# Mutating a minibinder against SsrA-binding protein

The surface this binder covers spans strands, helices and loops of its target, SsrA-binding protein from an Acidobacteriota bacterium. All structures and outcomes here are computed predictions, untested by experiment.

Target sequence: MAEATAERVIATNRKAFFNYHVLERAEAGVALLGSEVKSIREGGLNFRDSFVEFRGGELYLVGCRIGPYSHGNIQNHAEERDRKLLLHKREILKLGGRATEKGLTIVPLRAYFRNGRVKLEIGLARGKQAHDKREALRRKDIERETRQAVKDRRG

Starting binder, 63 residues: NYFEQVLRNLDEEIEELREAIRELEESGDERYEKLLRNLREDLEWFENLREKFRKAYEEALRQ

Predicted structure:
């Protein structure tokens, strides 16, 4: 029997979808407190305006909110504390180095469970210009890009 | 191909959300009620966006 990892999405980062073109994706673990894992299981994770920062040779998830665990003791965890991401050093250095390039950043894309552990998909991404975001949902912008795609297929 | 990539990305997100929702519904565990609500809201958001893209894309192809 294949040990296919059952993945269950916990949260998606809607804003990342609209704000960025994702160039590369990577899976990371997250260094979480027990109260945070419990909170996430009950829907307490909110990406908000979070991003991933390369700092001191590591990658950190910054600005992500994990709400308190409703059945925990008085003080669970600081809701928006920085959280260390867990991935191979080679990938940390590759992504961290790429994030210093003009117009590139690392953002969380979605969180999910795999084998009972919280995983985070992060993306090396380029920001979309404001007019591109607005026009991506407008008929005129979609029509322009559609015409380009049709021409490409005729070749 | 920007439009094909956008639609593929939306379809992948929608598929992942549907599977997660199904698994939680089958569990019947009330501890996950907030998570389930969050995922259903996300699914509706992505489905609406996909439909807007699909309509605009098909209209542009007819012109």
């Amino acid at each position: 029997m294949a040990e296919a990892t059952a993945e269950r999405v916990i949260a998606t980062n809607r804003k990342a979808f609209f704000n960025y073109h994702v160039l590369e994706r990577a899976e990371a673990g997250v260094a979480l407190l027990g109260s945070e894992v419990k909170s996430i299981r009950e829907g307490g994770l909110n990406f908000r305006d979070s991003f991933v920062e390369f700092r001191g040779g590591e990658l950190y998830l910054v600005g992500c909110r994990i709400g308190p665990y409703s059945h925990g003791n008085i003080q669970n965890h600081a809701e928006e504390r920085d959280r260390k991401l867990l991935l191979h050093k080679r990938e940390i250095l590759k992504l961290g180095g790429r994030a210093t390039e003009k117009g590139l950043t690392i953002v969380p894309l979605r969180a999910y469970f795999r084998n009972g552990r919280v995983k985070l998909e992060i993306g090396l991404a380029r920001g979309k210009q404001a007019h591109d975001k607005r026009e991506a949902l407008r008929r005129k912008d979609i029509e322009r890009e559609t015409r380009q795609a049709v021409k490409d297929r005729r070749g | 191909n920007y439009f094909e990539q956008v639609l593929r990305n939306l379809d992948e997100e929608i598929e992942e959300l549907r599977e997660a929702i199904r698994e939680l519904e089958e569990s019947g565990d009330e501890r996950y009620e907030k998570l389930l609500r969050n995922l259903r809201e996300d699914l509706e958001w992505f489905e609406n966006l996909r439909e807007k893209f699909r309509k605009a894309y098909e209209e542009a192809l007819r012109q």

The binder has two helices and initially no reliable modelled pose. Each round mutates the parent sequence, the best design so far, and is compared with it. Mutations are always in the binder; target residues are labelled as such.

## Round 1: L24Y

L24, in the first helix, has no dependable contacts yet. Briefly: L24Y and binding?

Prediction: Improves it. Y24 packs against target R8 and hydrogen-bonds to the backbone of target V9. Tyrosine offers a flat ring and a hydroxyl, which probably anchor the helix to this strand as leucine cannot. L24Y is kept.

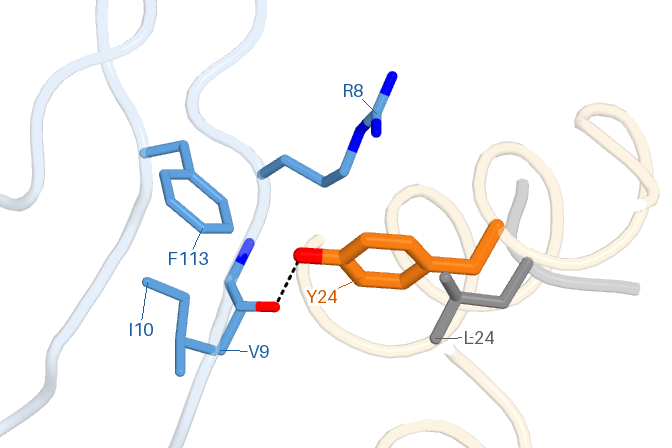
L24Y beside target R8, V9, I10 and F113, with the old side chain gray, the new one orange and target residues blue. These views use one predicted model apiece and draw its polar contacts as dashes; the text counts only contacts that most of the models share.

## Round 2: A20Q/A60Q

A20 rests against target R8 and V9, while A60, in the second helix, has no stable contact. Would you expect A20Q/A60Q to loosen the binder's hold?

Prediction: Yes, it loosens greatly. No reliable pose remains. Glutamine may crowd the strand where alanine fits, though the two mutations are not separated. The parent stays.

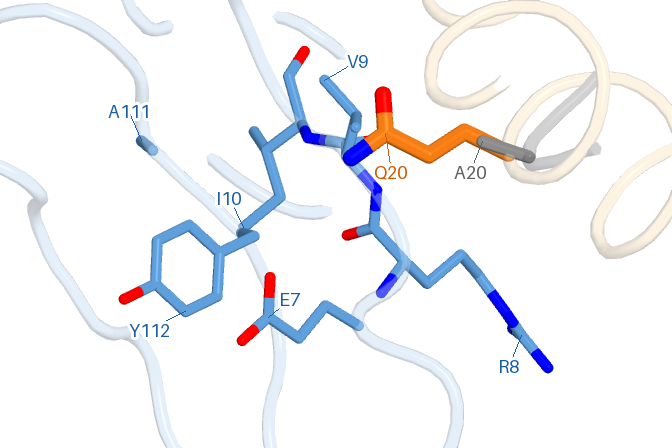
A20Q laid onto the parent's pose, near target E7, R8, V9 and I10.

## Round 3: Y24L/A56I

Y24 holds target R8 and V9; A56, in the second helix, makes no lasting contact. Does Y24L/A56I render the binder less effective?

Prediction: Yes, less effective. The pose becomes uncertain again. Undoing the first round's tyrosine is the likely cause, although A56I may contribute. Neither is kept.

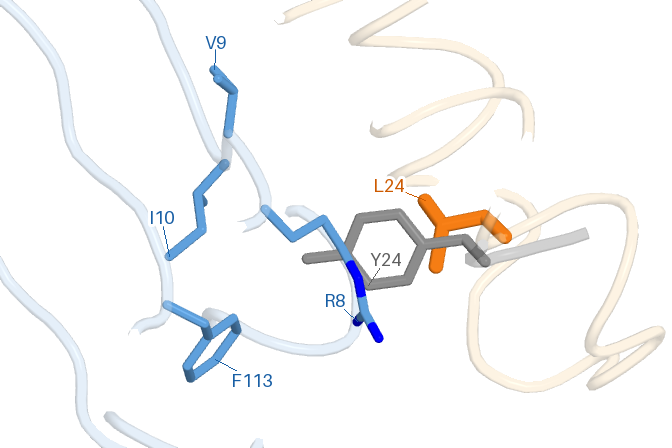
Y24L beside target R8, V9, I10 and F113.

## Round 4: E23S/L39N

E23, in the first helix, forms a salt bridge with target R8. L39, in the second, grazes target V9 and I10. Does E23S/L39N confer improved recognition?

Prediction: Yes, recognition improves. S23 hydrogen-bonds to and packs against target R8, while N39 does both with target V9, bonding to its backbone. Short polar side chains seem to suit this strand. Elsewhere, binder D42 gains a salt bridge to target R153 and binder E16 loses one to target R110. Both mutations are kept.

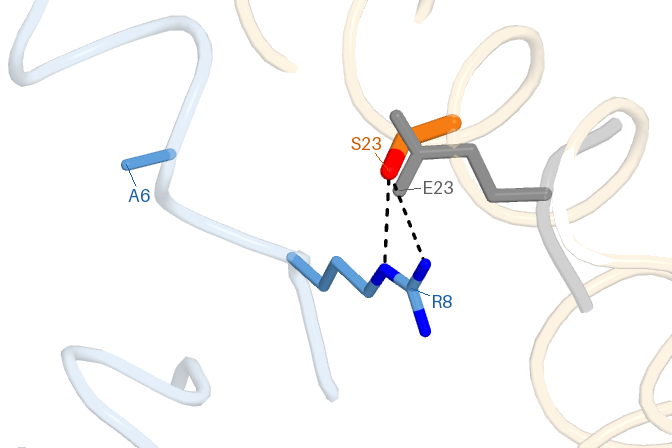
E23S beside target A6 and R8.

## Round 5: S27D/L35I

S27, in the first helix, brushes target R8. L35, in the second, lies against target I10, R41, G43 and F113. Briefly: S27D/L35I and binding?

Prediction: Improves it. D27 forms a salt bridge with target R8, and I35 retains all those contacts except target F113. The new charge pair may outweigh the loss of binder S23's hydrogen bond and D42's bridge to target R153, but neither mutation is tried alone. Both carry forward.

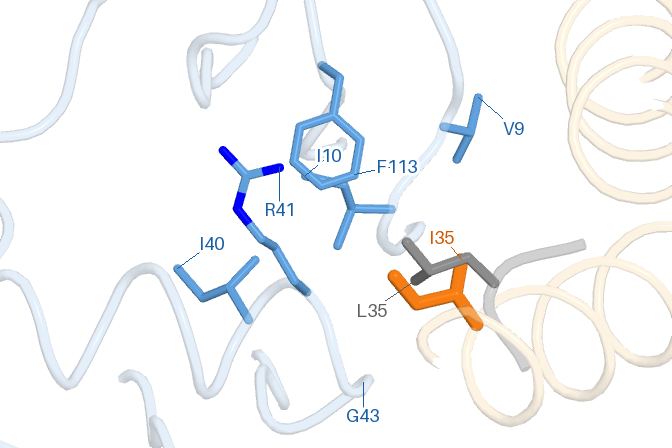
L35I among target I10, R41, G43 and F113.

## Round 6: F3Y/A20E/K34L/A56V

F3, early in the first helix, has no stable contact. A20 meets target R8 and V9, K34 meets target G43, and A56 skims target L137 and R138. Would you expect F3Y/A20E/K34L/A56V to loosen the hold?

Prediction: Yes, it loosens sharply. The model finds no dependable pose. A larger residue at position 20 is again suspect, but four changes obscure the cause. All are dropped.

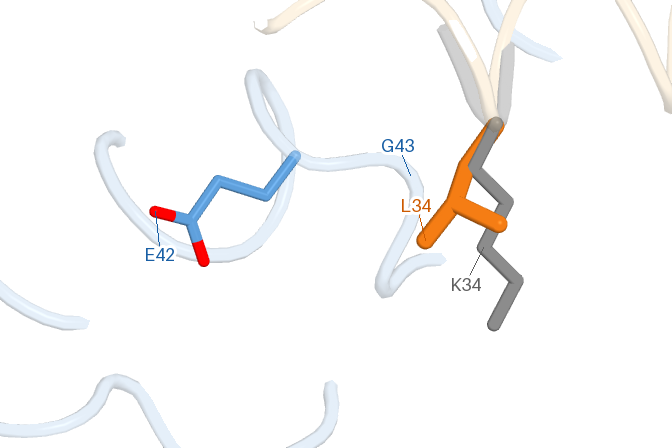
K34L laid onto the parent's pose, near target E42 and G43.

## Round 7: N39L

N39 packs against target V9 and hydrogen-bonds to its backbone. Does N39L render the binder less effective?

Prediction: Yes, less effective. Leucine still touches target V9 but cannot make the hydrogen bond. Since the side chains are similar in size, this single change suggests that asparagine's amide matters. N39 stays.

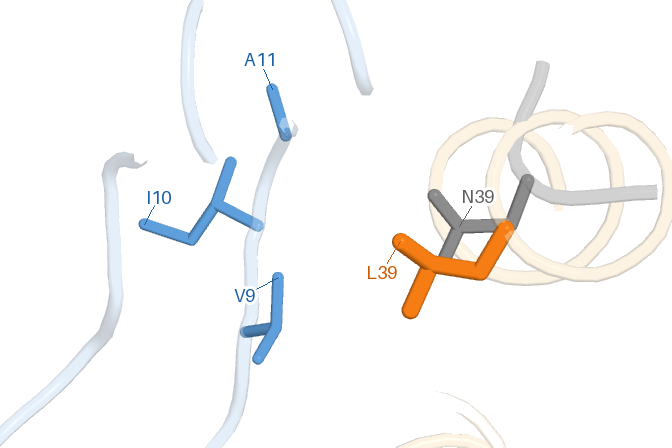
N39L beside target V9, I10 and A11.

## Round 8: E16I/W45F

E16, in the first helix, sits near the like-charged target E7. W45, in the second, leans on target R14. Does E16I/W45F confer improved recognition?

Prediction: Yes, recognition improves. I16 packs against target R110, and F45 maintains the contact with target R14. Binder S23 regains its hydrogen bond to target R8, which binder D27 now also packs against. Relief of charge repulsion is a plausible reason, though W45F may share the credit. Both enter the parent sequence.

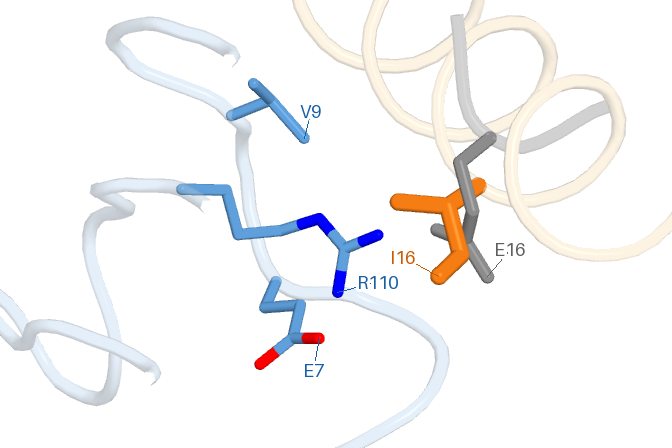
E16I near target E7, V9 and R110.

## Round 9: F3Y/D42Q/F46I/E59M

F3 touches target I142. Along the second helix, D42 forms a salt bridge with target R14, F46 covers target T12 and F17, and E59 pairs with target R139. Briefly: F3Y/D42Q/F46I/E59M and binding?

Prediction: Impairs it severely. The pose shifts, and Y3 and M59 make no lasting contact. Q42 touches target T12 and hydrogen-bonds to target R14, while I46 retains only target F17. Losing two salt bridges and some aromatic packing together probably explains the decline. The parent stands.

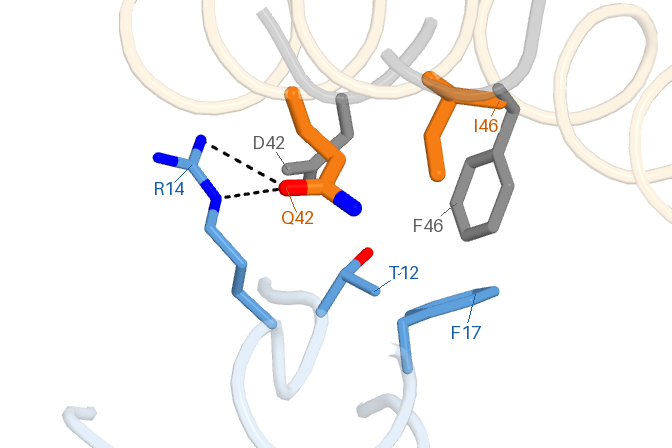
D42Q and F46I beside target T12, R14 and F17.

## Round 10: E13N/L61F

E13, in the first helix, packs on target F17 and forms salt bridges with target R25 and R110. L61, near the binder's end, has no stable contact. Would you expect E13N/L61F to loosen the hold?

Prediction: No, the hold is about the same. N13 keeps the packing without either bridge, and F61 finds no partner. Those bridges may add little, perhaps because water competes for the charges. Neither mutation is adopted.

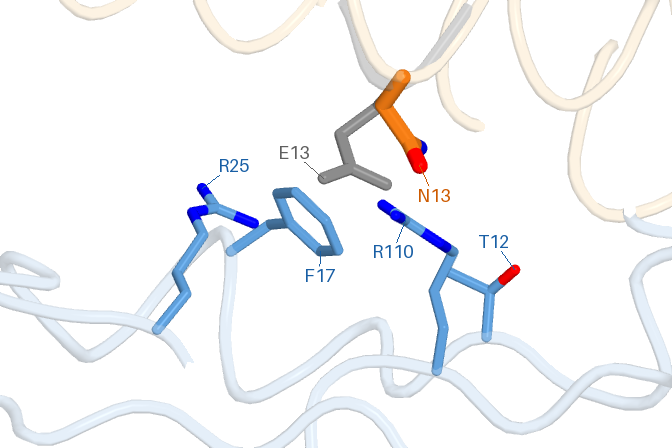
E13N near target T12, F17, R25 and R110.

## Round 11: F3W/Q63S

F3 rests on target I142, and the terminal Q63 grazes target E143 and R147. Does F3W/Q63S render the binder less effective?

Prediction: No; about equally effective. The pose shifts, W3 meets target E135 and R138, and S63 has no steady partner. Binder D42 and K52 gain salt bridges to target R153 and E145, yet the added contacts bring no clear benefit. The parent is unchanged.

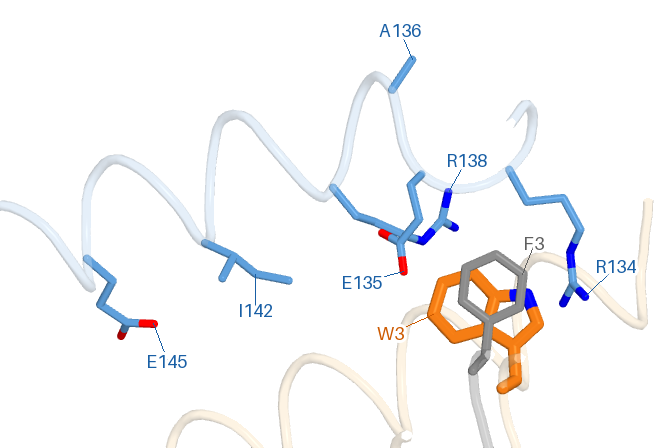
F3W near target E135, R138, I142 and E145.

## Round 12: A20F/Y32F

A20 lies against target R8 and V9. Y32, in the loop between the helices, packs on target R41 and F113. Does A20F/Y32F confer improved recognition?

Prediction: No, recognition worsens greatly. No convincing pose survives. A ring at position 20 probably needs more room than the strand allows, though losing Y32's hydroxyl could also matter. Both are discarded.

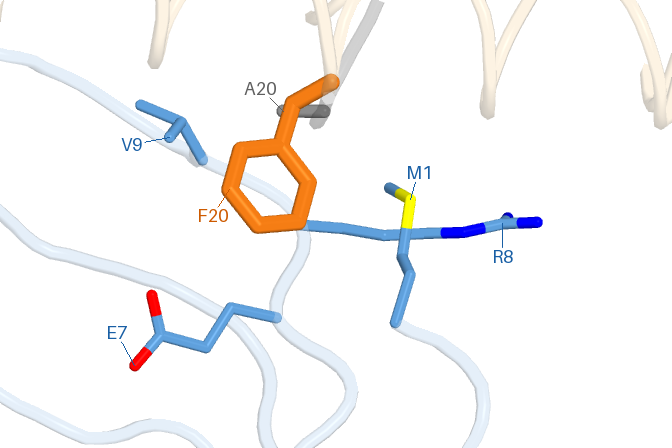
A20F beside target M1, E7, R8 and V9.

## Round 13: N39Q/Q63N

N39 packs on target V9 and bonds to its backbone; Q63 skims target E143 and R147. Briefly: N39Q/Q63N and binding?

Prediction: Impairs it badly. Q39 preserves both interactions, N63 brushes target R138, and binder A20 loses contact with target R8. The contacts do not explain so large a drop, although the longer glutamine might nudge the binder away from the strand. The parent remains.

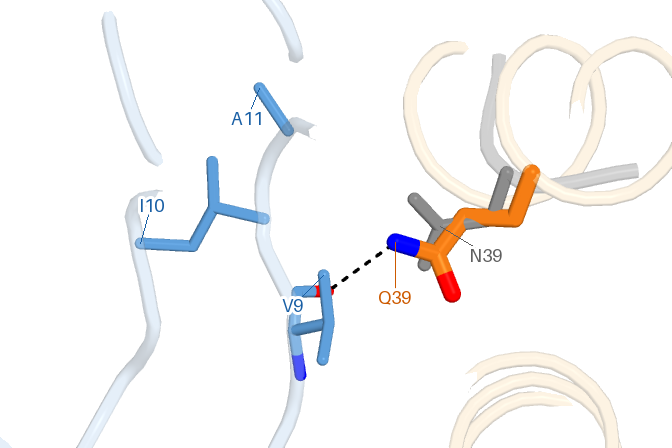
N39Q beside target V9, I10 and A11.

## Round 14: A20Q/Y24L/N39K/L49F

A20, Y24 and N39 all meet target V9, and the first two also touch target R8. L49, in the second helix, only grazes target L137. Would you expect A20Q/Y24L/N39K/L49F to loosen the hold?

Prediction: Yes, it loosens drastically. There is no reliable pose. Changing three strand contacts at once is the likely cause, leaving L49F's own effect unknown. None is kept.

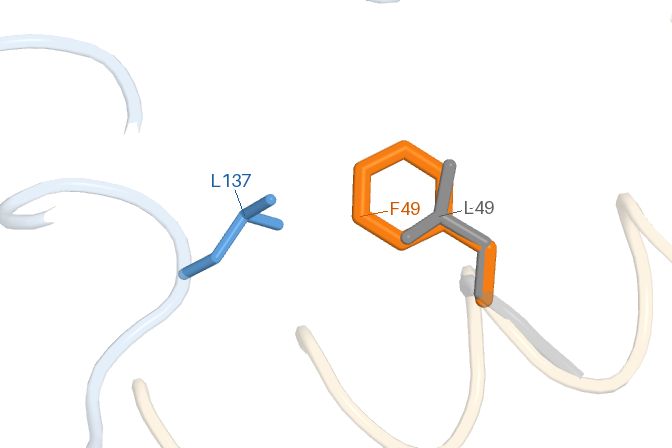
L49F laid onto the parent's pose, near target L137.

## Round 15: A56Y/A60Q

A56 now touches target R139, while A60 has no regular partner. Does A56Y/A60Q render the binder less effective?

Prediction: No; roughly as effective. Y56 packs on target R138 and Q60 remains free, while binder S23 and D27 each lose an interaction with target R8. This end of the helix seems tolerant, pointing to A20Q as the problem in round 2. The parent is retained.

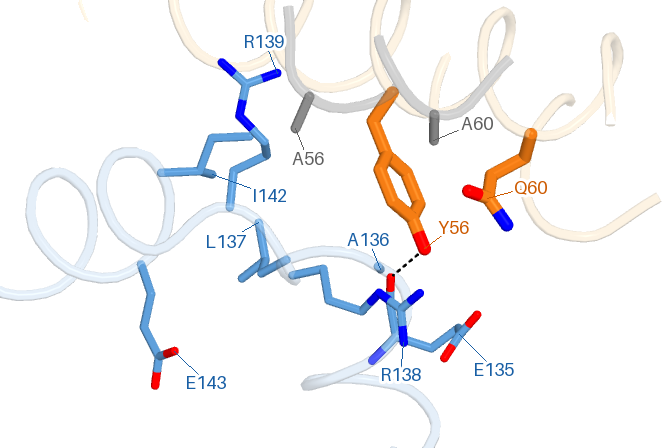
A56Y and A60Q near target E135 through R139, I142 and E143.

## Round 16: A20Q/S23E

A20 packs on target R8 and V9, and S23 hydrogen-bonds to and touches target R8. Does A20Q/S23E confer improved recognition?

Prediction: No, recognition worsens markedly. Q20 bonds to the backbone of target E7 and V9, and E23 forms a salt bridge with target R8. However, the pose shifts, and binder D27 and Y32 lose packing on target R8 and R41, respectively. The longer side chains probably make their bonds at the expense of overall fit. Both are dropped.

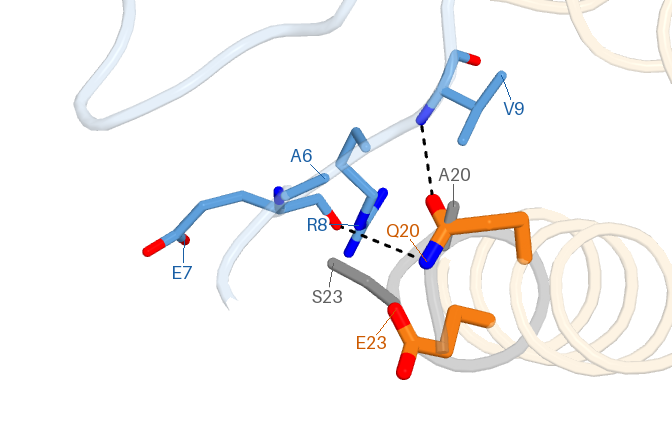
A20Q and S23E beside target A6, E7, R8 and V9.

## Round 17: V6L/A20S/L49W/F53A

V6, in the first helix, has no stable contact, and A20 meets target R8 and V9. In the second helix, L49 skims target L137 and F53 rests on target A136. Briefly: V6L/A20S/L49W/F53A and binding?

Prediction: Improves it. S20 stays small while adding a hydrogen bond to the backbone of target V9. W49 spreads across target F17, F18 and T146, and L6 and A53 have no steady contacts. The new bond and aromatic packing are plausible contributors, though no mutation is isolated. All four are kept.

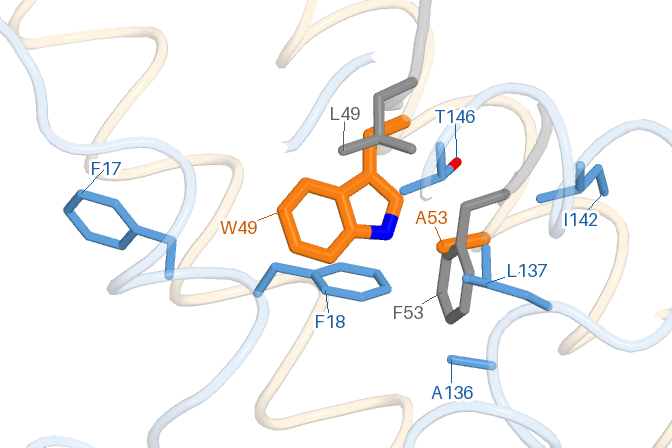
L49W and F53A near target F17, F18, A136, L137, I142 and T146.

## The resulting design

Round 17 gives the best design overall, predicted to bind far better than the start and with a confidently modelled interface.

Final binder: NYFEQLLRNLDEEIEILRESIRSYEEDGDERYEKILRNNREDLEFFENWREKARKAYEEALRQ

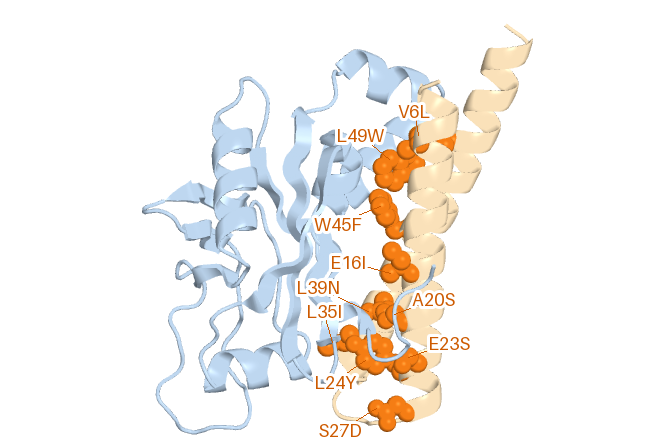
The whole final complex, with the target pale blue, the binder pale orange and side chains that differ from the start as orange spheres.

## What does this target want from a binder?

The predictions favor a close fit to the strand carrying target R8 and V9. Binder S20, Y24 and N39 all hydrogen-bond to the backbone of target V9, while S23 and the acidic D27 engage target R8. Single mutations support tyrosine at 24 and asparagine at 39 over leucine; the other preferences come from combined changes.

Around that anchor, the models favor hydrophobic I16 against target R110, I35 against target I10, and aromatic F45, F46 and W49 over target R14, F17 and F18. Acidic D42 complements target R14 and R153. Binder E13's salt bridges and the far end of the second helix appear less important.

The predictions argue against anything larger than alanine or serine at binder position 20, longer side chains at 39, and perhaps an acid at 16, near target E7. Extra bonds are not expected to help if making them disturbs the fit along the strand.